# Fitting a minibinder to the charged and oily surface of BACT_0545

A surface that mixes oily side chains with charges of both signs poses an awkward chemical problem. A binder gains by shielding the oily parts from water, but any charge it covers along the way loses its own water and needs another partner. This site on BACT_0545, a UPF0102 protein from Bifidobacterium, offered just such a mixture to a minibinder of 63 residues. Nothing here was measured in an experiment: the structures and the binding effects were all computed predictions.

Target sequence: MDSIRETNQTPDRHSPDPGSNLAQTEAALCAPSISPHRLGALGEDYVAYWLESMGWRVLDRNWSCRFGELDIVALDPERRLAIVEVKTRRSRAYGLPEEAVAASKRSHLRHAAILWLDKHDDDLLCRHRGVRFDVAALSVGPSAAGGSAQARVRLIKGAF

Starting binder sequence: NSIGMDYKNKEEVWPFIKKFSERIKIVAKEFKEDPTKKLAEELEDLISVLIKLIFEYIELANQ

Predicted starting complex, target first:
Amino acid sequence: MDSIRETNQTPDRHSPDPGSNLAQTEAALCAPSISPHRLGALGEDYVAYWLESMGWRVLDRNWSCRFGELDIVALDPERRLAIVEVKTRRSRAYGLPEEAVAASKRSHLRHAAILWLDKHDDDLLCRHRGVRFDVAALSVGPSAAGGSAQARVRLIKGAF
Amino acid sequence: NSIGMDYKNKEEVWPFIKKFSERIKIVAKEFKEDPTKKLAEELEDLISVLIKLIFEYIELANQ
């Protein structure tokens, strides 16, 4: 009987420091009556701060070109360049299913990432060991104990 | 894989090389008739992507 870990990929970070950008953004995400547009924008902020708290280096955000939009471009601690698509939802249940990225959107994101790399080709701070496409699924909702709402990120590496 | 995406082999890249080549031809004809900065920028972006796809193709072919 050797089930040591949960099958859901919840980050180990449990309680961010009060007053931090991560904690402030979580409080804003958990506010009642937040609009869907503001929820999405705050969700992208939260994931960017969350990645930085995990030792990632965020290189760019909300970058657009004729091929599409990149939510977050970041280096993970092993210097892989990740294109992170953020999916934010209010949920009454714990855990969120990973949402597939449609095939046409995958192609647009690849071409946008190629263009991003071309435009940053001479920036040594953007040097990387390969490109990966990730999904960050952010759920905002109350805990199982019925306490205050919280934000939980599930990072699916190489999701698409 | 220098692009680090789902390309398993050069055969997956070739359709995109072809697609970008065809689009460049179309935009170049439009630019010849109406040379605007907007069309020039579209050509630049398409060419940049095509070049990266060509080098990805070479990398995959050498595996």

At the center of the site, a target helix carried hydrophobic I114 and L115 between R110 and H111 at one end and D118 and K119 at the other. A target loop supplied R66 and F67, and a strand added V131 and F133. The binder met this surface with an N-terminal loop and two helices. Each variant was built on the running best and compared with it, and every replacement was in the binder.

## Helix 2 and the N-terminal loop

The first variant, S48R, replaced a serine on binder helix 2 that formed a hydrogen bond with the target's D118. It was predicted to bind better and became the running best. The arginine lay against D118 and formed a salt bridge, probably a more favorable partnership than the short, neutral serine could offer. The binder also shifted, bringing its F16 against the target's R110 and I114 while its D6 and D45 lost salt bridges to the target's R110 and R66, respectively, so the gain may not have been purely local.

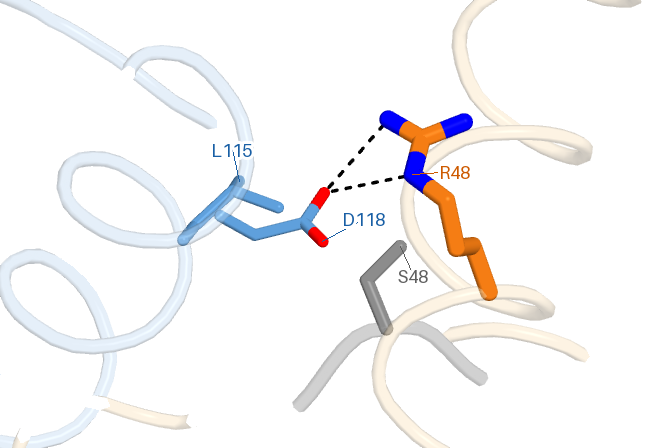
S48R beside target L115 and D118, with the old side chain in gray, the new one in orange and target residues in blue. These views use one predicted model apiece and draw its polar contacts as dashes; the discussion ignores those that don't recur across predictions.

G4A added a methyl group to a loop glycine that only grazed the target's L117, H128 and V131. The variant was predicted to bind far worse and was dropped. No reliable bound arrangement emerged, and the glycine's faint contacts did not explain so large an effect.

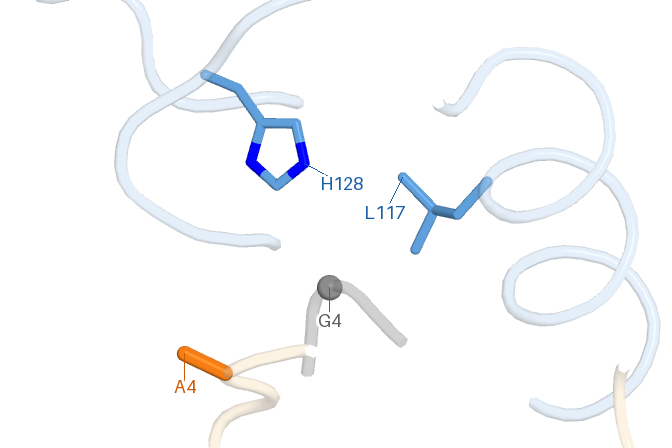
G4A, laid onto the earlier design's pose, near target L117 and H128.

## The two helices and the target's charges

F16L+D45F changed both binder helices. On helix 1, F16 had rested against the target's R110, H111 and I114, while D45 on helix 2 had formed a salt bridge with the target's K119. The pair was predicted to be strongly deleterious, and the binder could not be placed with any certainty. Losing the charge pair was a plausible cause, though this variant could not separate the two replacements.

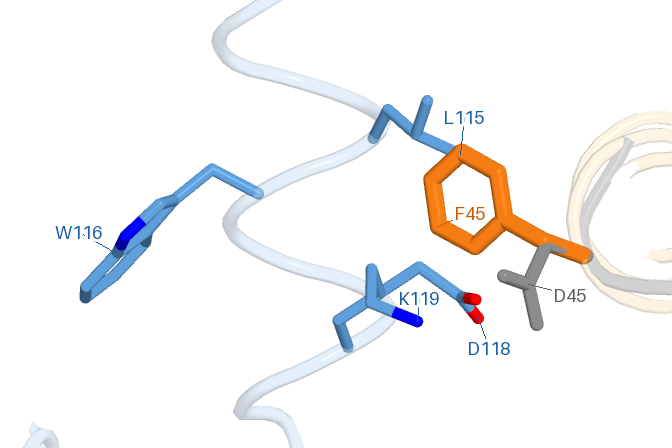
D45F, superimposed on the earlier design's pose, with target L115, W116, D118 and K119.

E42Q swapped an acid for an amide on helix 2, where the glutamate had leaned on the target's R66 and formed a salt bridge with it. Predicted binding was far worse. Glutamine still touched R66, but the salt bridge was gone and the binder moved, taking its F16 off the target's R110 and I114 and leaving its R23 close to the similarly positive R66. Since the two side chains are nearly the same shape, the negative charge was probably what had helped hold the binder in place.

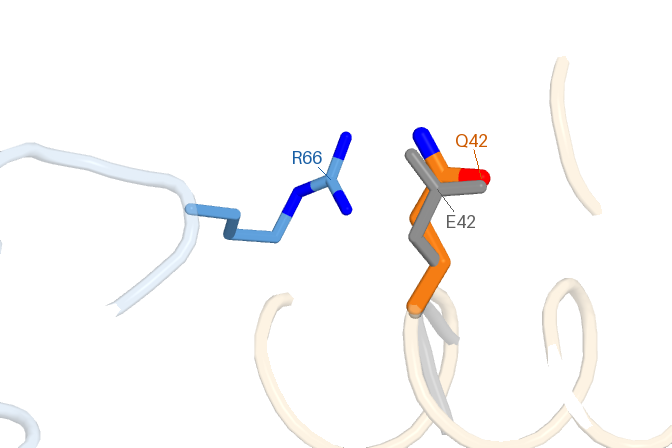
E42Q and target R66, with the old binder laid onto the new pose.

F16W+R48I enlarged the ring that lay on the target's R110, H111 and I114, and put a branched hydrocarbon in place of the arginine paired with the target's D118. This variant was predicted to bind much worse, and it yielded no dependable model of the complex. Isoleucine could not have kept the salt bridge, and tryptophan may have been too bulky, but neither could be singled out.

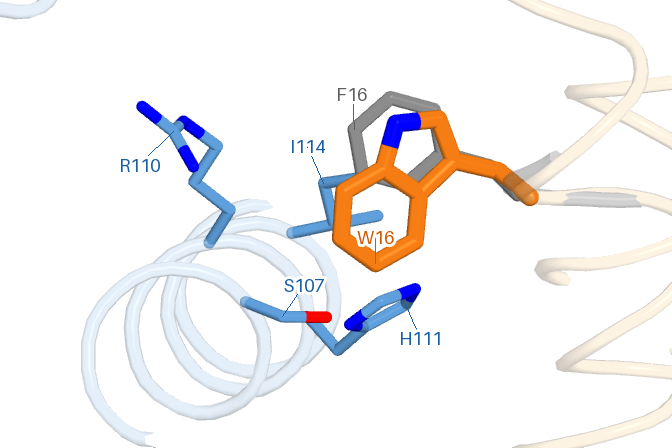
F16W, overlaid on the earlier design's pose, with target S107, R110, H111 and I114.

K18E+R23E reversed two charges on binder helix 1. K18 had made no lasting contact with the target, whereas R23 had rested on the target's R66 and F67. The combination was predicted to be beneficial, and both replacements joined S48R in the running best. The binder's E18 stayed clear of the target, and its E23 kept the contact with F67. Putting an acid near R66 in place of another arginine likely improved the electrostatics, although no new salt bridge appeared in this model and either replacement could have contributed.

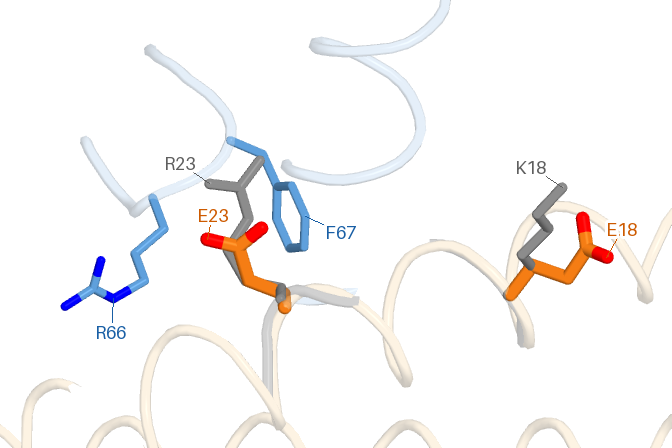
K18E+R23E, shown with target R66 and F67.

In E30K+K52M, both original residues had been in salt bridges: the binder's E30 with the target's R66, and its K52 with the target's D118 and D121. The prediction was for far worse binding. The new lysine found no steady partner, and the methionine settled on the target's I114. The binder shifted, gaining contacts with the target's L115 while losing some made by helix 1. The added hydrophobic contact apparently could not make up for the lost charge pairs, though the cost of each replacement remained unknown.

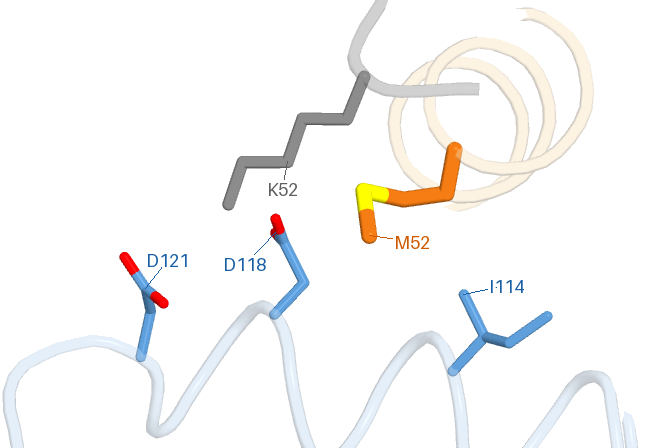
K52M with target I114, D118 and D121.

## Around the target's L117, D118 and K119

D45H replaced the aspartate that paired with the target's K119 but also sat near the negative charge of the target's D118. It was predicted to bind worse. The histidine nonetheless looked well connected, touching the target's L115, D118 and K119 and forming hydrogen bonds to D118 and the backbone of L115. Those contacts seemed to be worth less than the salt bridge they displaced.

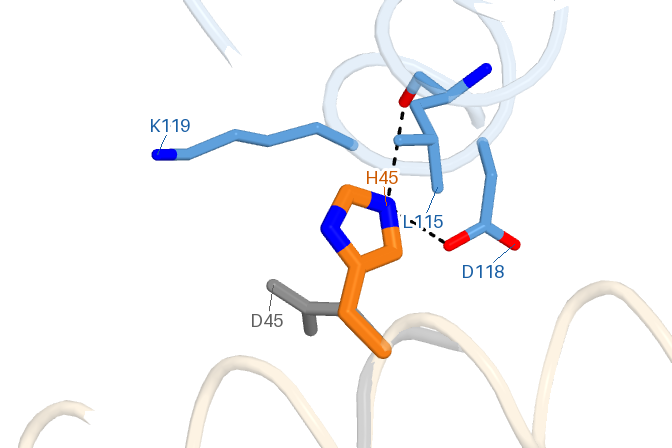
D45H among target L115, D118 and K119.

V49R put a long, charged side chain where a compact valine on helix 2 had nestled against the target's I114 and D118. The replacement was predicted to be highly deleterious, leaving no trustworthy docked structure. Even with an acid nearby, this central position probably offered arginine too little room or too little water.

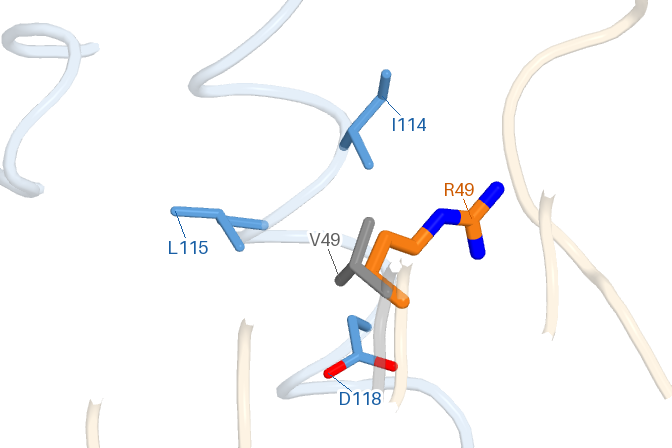
V49R with target I114, L115 and D118.

Back in the binder's loop, G4M gave a long, flexible side chain to the glycine that skimmed the target's L117, H128 and V131. It was predicted to be neutral and was not kept. Methionine merely brushed V131, while the binder's I3 traded the target's I114 for L117 and D118, and its S2 gained a backbone hydrogen bond to H128. The loop seemed to have found a different arrangement of similar value, which argued against simple crowding as the explanation for G4A.

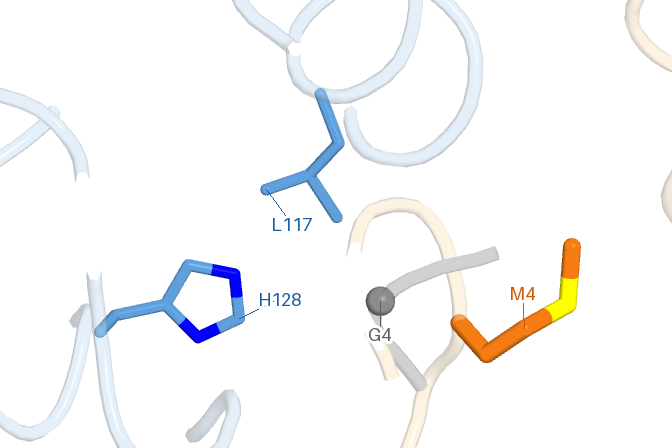
G4M near target L117 and H128.

D45F, now made alone, put an aromatic ring in place of the binder's acidic partner for the target's K119. The variant was predicted to bind far worse, with no well-defined placement on the target. As with histidine, losing the negative charge was a likely cause, perhaps compounded by setting an oily ring beside charged residues. This replacement might therefore have been enough to account for F16L+D45F, leaving the effect of F16L unknown.

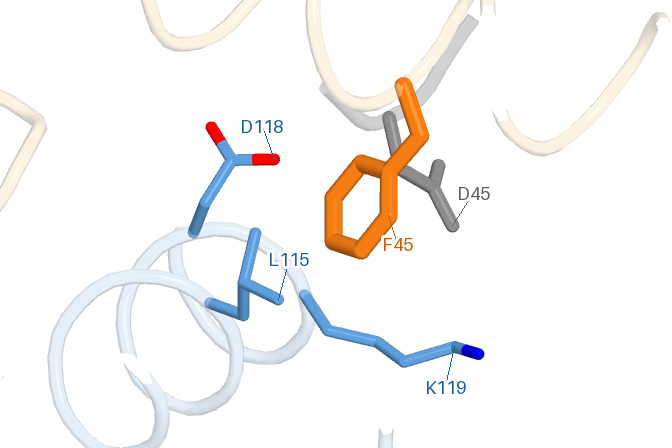
D45F beside target L115, D118 and K119.

R48K exchanged one positive side chain for another where the binder's arginine lay along the target's D118 in a salt bridge. Binding was predicted to be worse. Lysine made only glancing contact with D118, suggesting that charge alone was insufficient here. Arginine reaches farther and ends in a broad, flat group that is well suited to engaging a carboxylate.

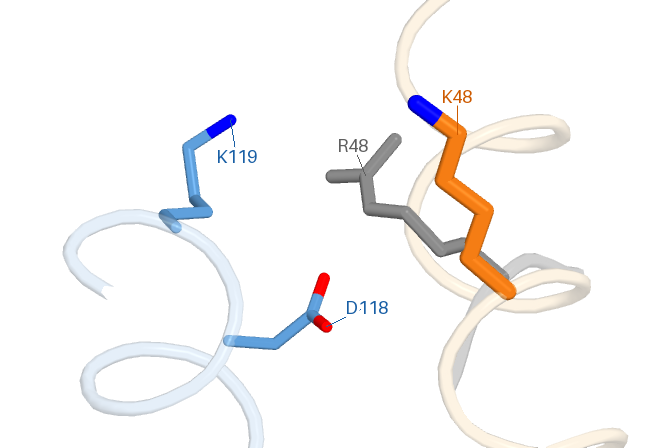
R48K with target D118 and K119.

G4I introduced a branched side chain at the loop glycine, which still lay in light contact with the target's L117, H128 and V131. Predicted binding was essentially unchanged, so glycine stayed. Isoleucine made no persistent target contact, although the binder's I3 picked up the target's L117 and D118. With two large residues tolerated here, the alanine result, obtained on an earlier running best, remained unexplained.

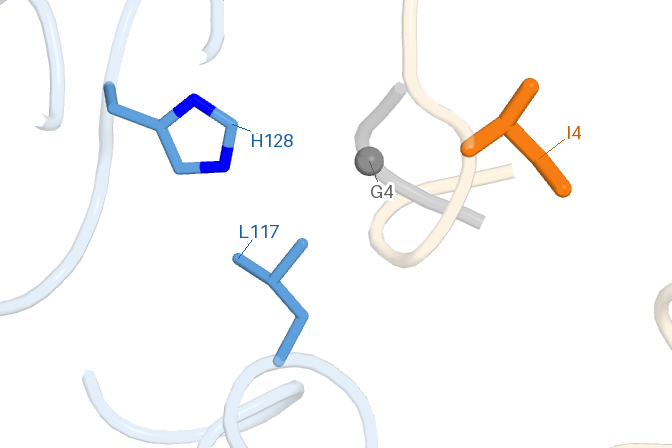
G4I alongside target L117 and H128.

## Along the target helix from R110 to K119

F16D placed a small acid on binder helix 1, where the phenyl ring had covered the target's R110, H111 and I114. It was predicted to bind better and was carried forward as the running best. The aspartate formed a salt bridge with R110 and a hydrogen bond with H111 while still touching I114. In the binder's loop, G4 gained a backbone hydrogen bond to the target's H128, and D6 bonded to the backbone of the target's V131. The ring had been sitting on a largely polar patch, which the acid probably complemented better.

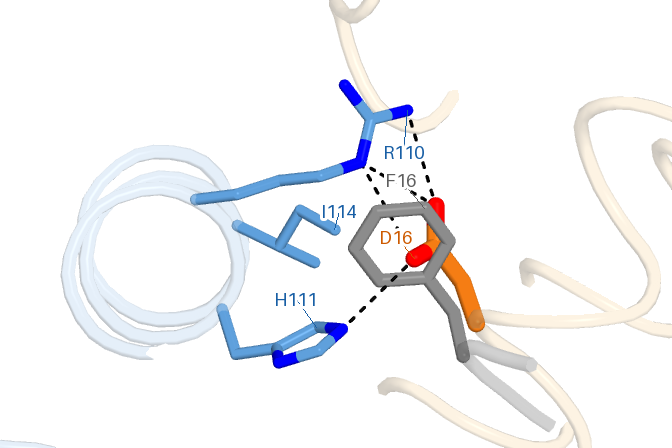
F16D with target R110, H111 and I114.

M5W enlarged the loop methionine that was tucked against the target's R110, I114, L117, V131 and F133. The replacement was predicted to be neutral and was not adopted. Tryptophan kept all those neighbors and added the target's A113, but the binder's I3 and D16 lost touch with I114, and its D6 lost the hydrogen bond to V131. The gains and losses appeared to cancel.

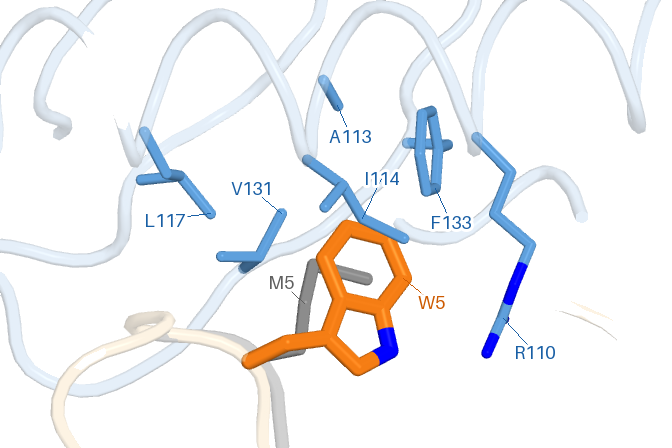
M5W among target R110, A113, I114, L117, V131 and F133.

D45E lengthened the binder acid that paired with the target's K119 and lay near the target's D118. This variant was predicted to bind about equally well, and aspartate was retained. Glutamate preserved the salt bridge and avoided the close approach to D118, with no evident benefit. Together with the histidine and phenylalanine results, this suggested that negative charge mattered more here than exact length.

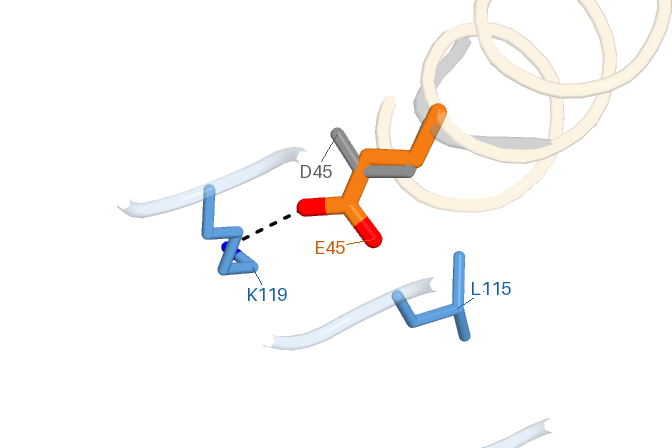
D45E next to target L115 and K119.

D16P+E23K replaced two acids on binder helix 1. D16 had engaged the target's R110, H111 and I114, while E23 rested on the target's F67 and by now also formed a salt bridge with its R66. The pair was predicted to be deleterious. Proline scarcely reached H111, lysine had no stable contact, and the binder shifted, rearranging its loop contacts. The lost salt bridges were a likely cause, and proline may also have strained the helix, but the effects could not be separated.

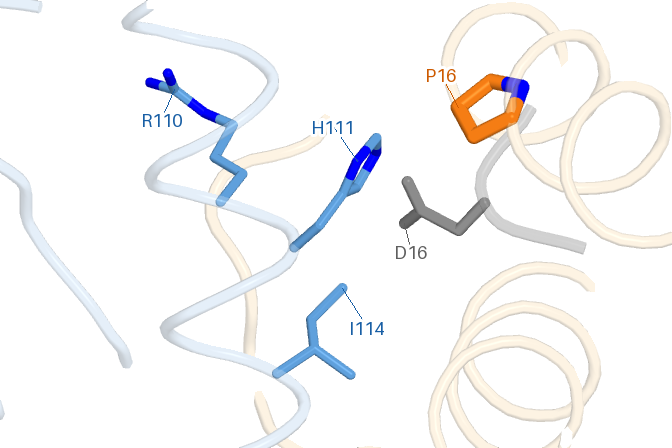
D16P with target R110, H111 and I114.

## The whole interface

The overall best design was F16D+K18E+R23E+S48R. It was predicted to bind far better than the starting binder, and its interface was modelled with confidence.

Final binder sequence: NSIGMDYKNKEEVWPDIEKFSEEIKIVAKEFKEDPTKKLAEELEDLIRVLIKLIFEYIELANQ

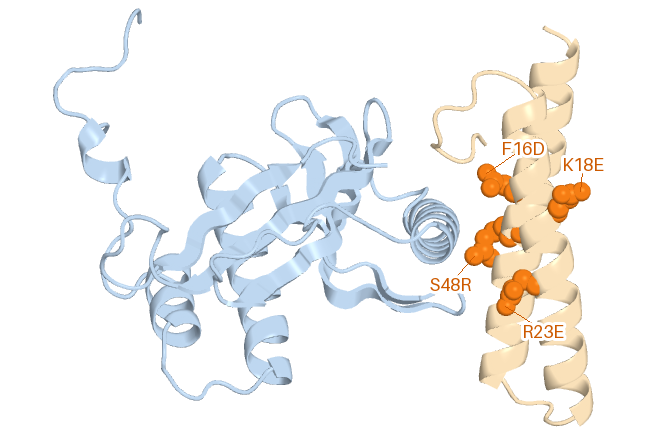
The final complex, with the target in pale blue, the binder in pale orange and the side chains that differ from the start as orange spheres.

The predictions favored a hydrophobic center surrounded by matched charges. In that center, the binder's F20 and L46 covered the target's F67 and L115, with F20 also reaching H111 and I114, though neither binder position was varied. Binder position 5 accepted methionine or tryptophan against the target's I114, L117, V131 and F133, and position 49 strongly favored compact valine over arginine.

Around the center, the predictions favored binder acids at position 16 for the target's R110 and H111, at 42 for its R66, and at 45 for its K119. Binder acids at 23 and 30 also paired with R66, although they were only changed alongside other residues. Facing the target's D118, the binder did best with arginine at 48, supported by a lysine at 52 that also reached the target's D121 and was likewise never changed alone.

The main thing to avoid, by these predictions, was giving up a salt bridge, whether for a similar side chain such as glutamine at binder position 42 or lysine at 48, or for one that simply touched more of the target. Extra bulk at binder loop positions 4 and 5 brought no predicted gain, and alanine at 4 brought a large predicted loss.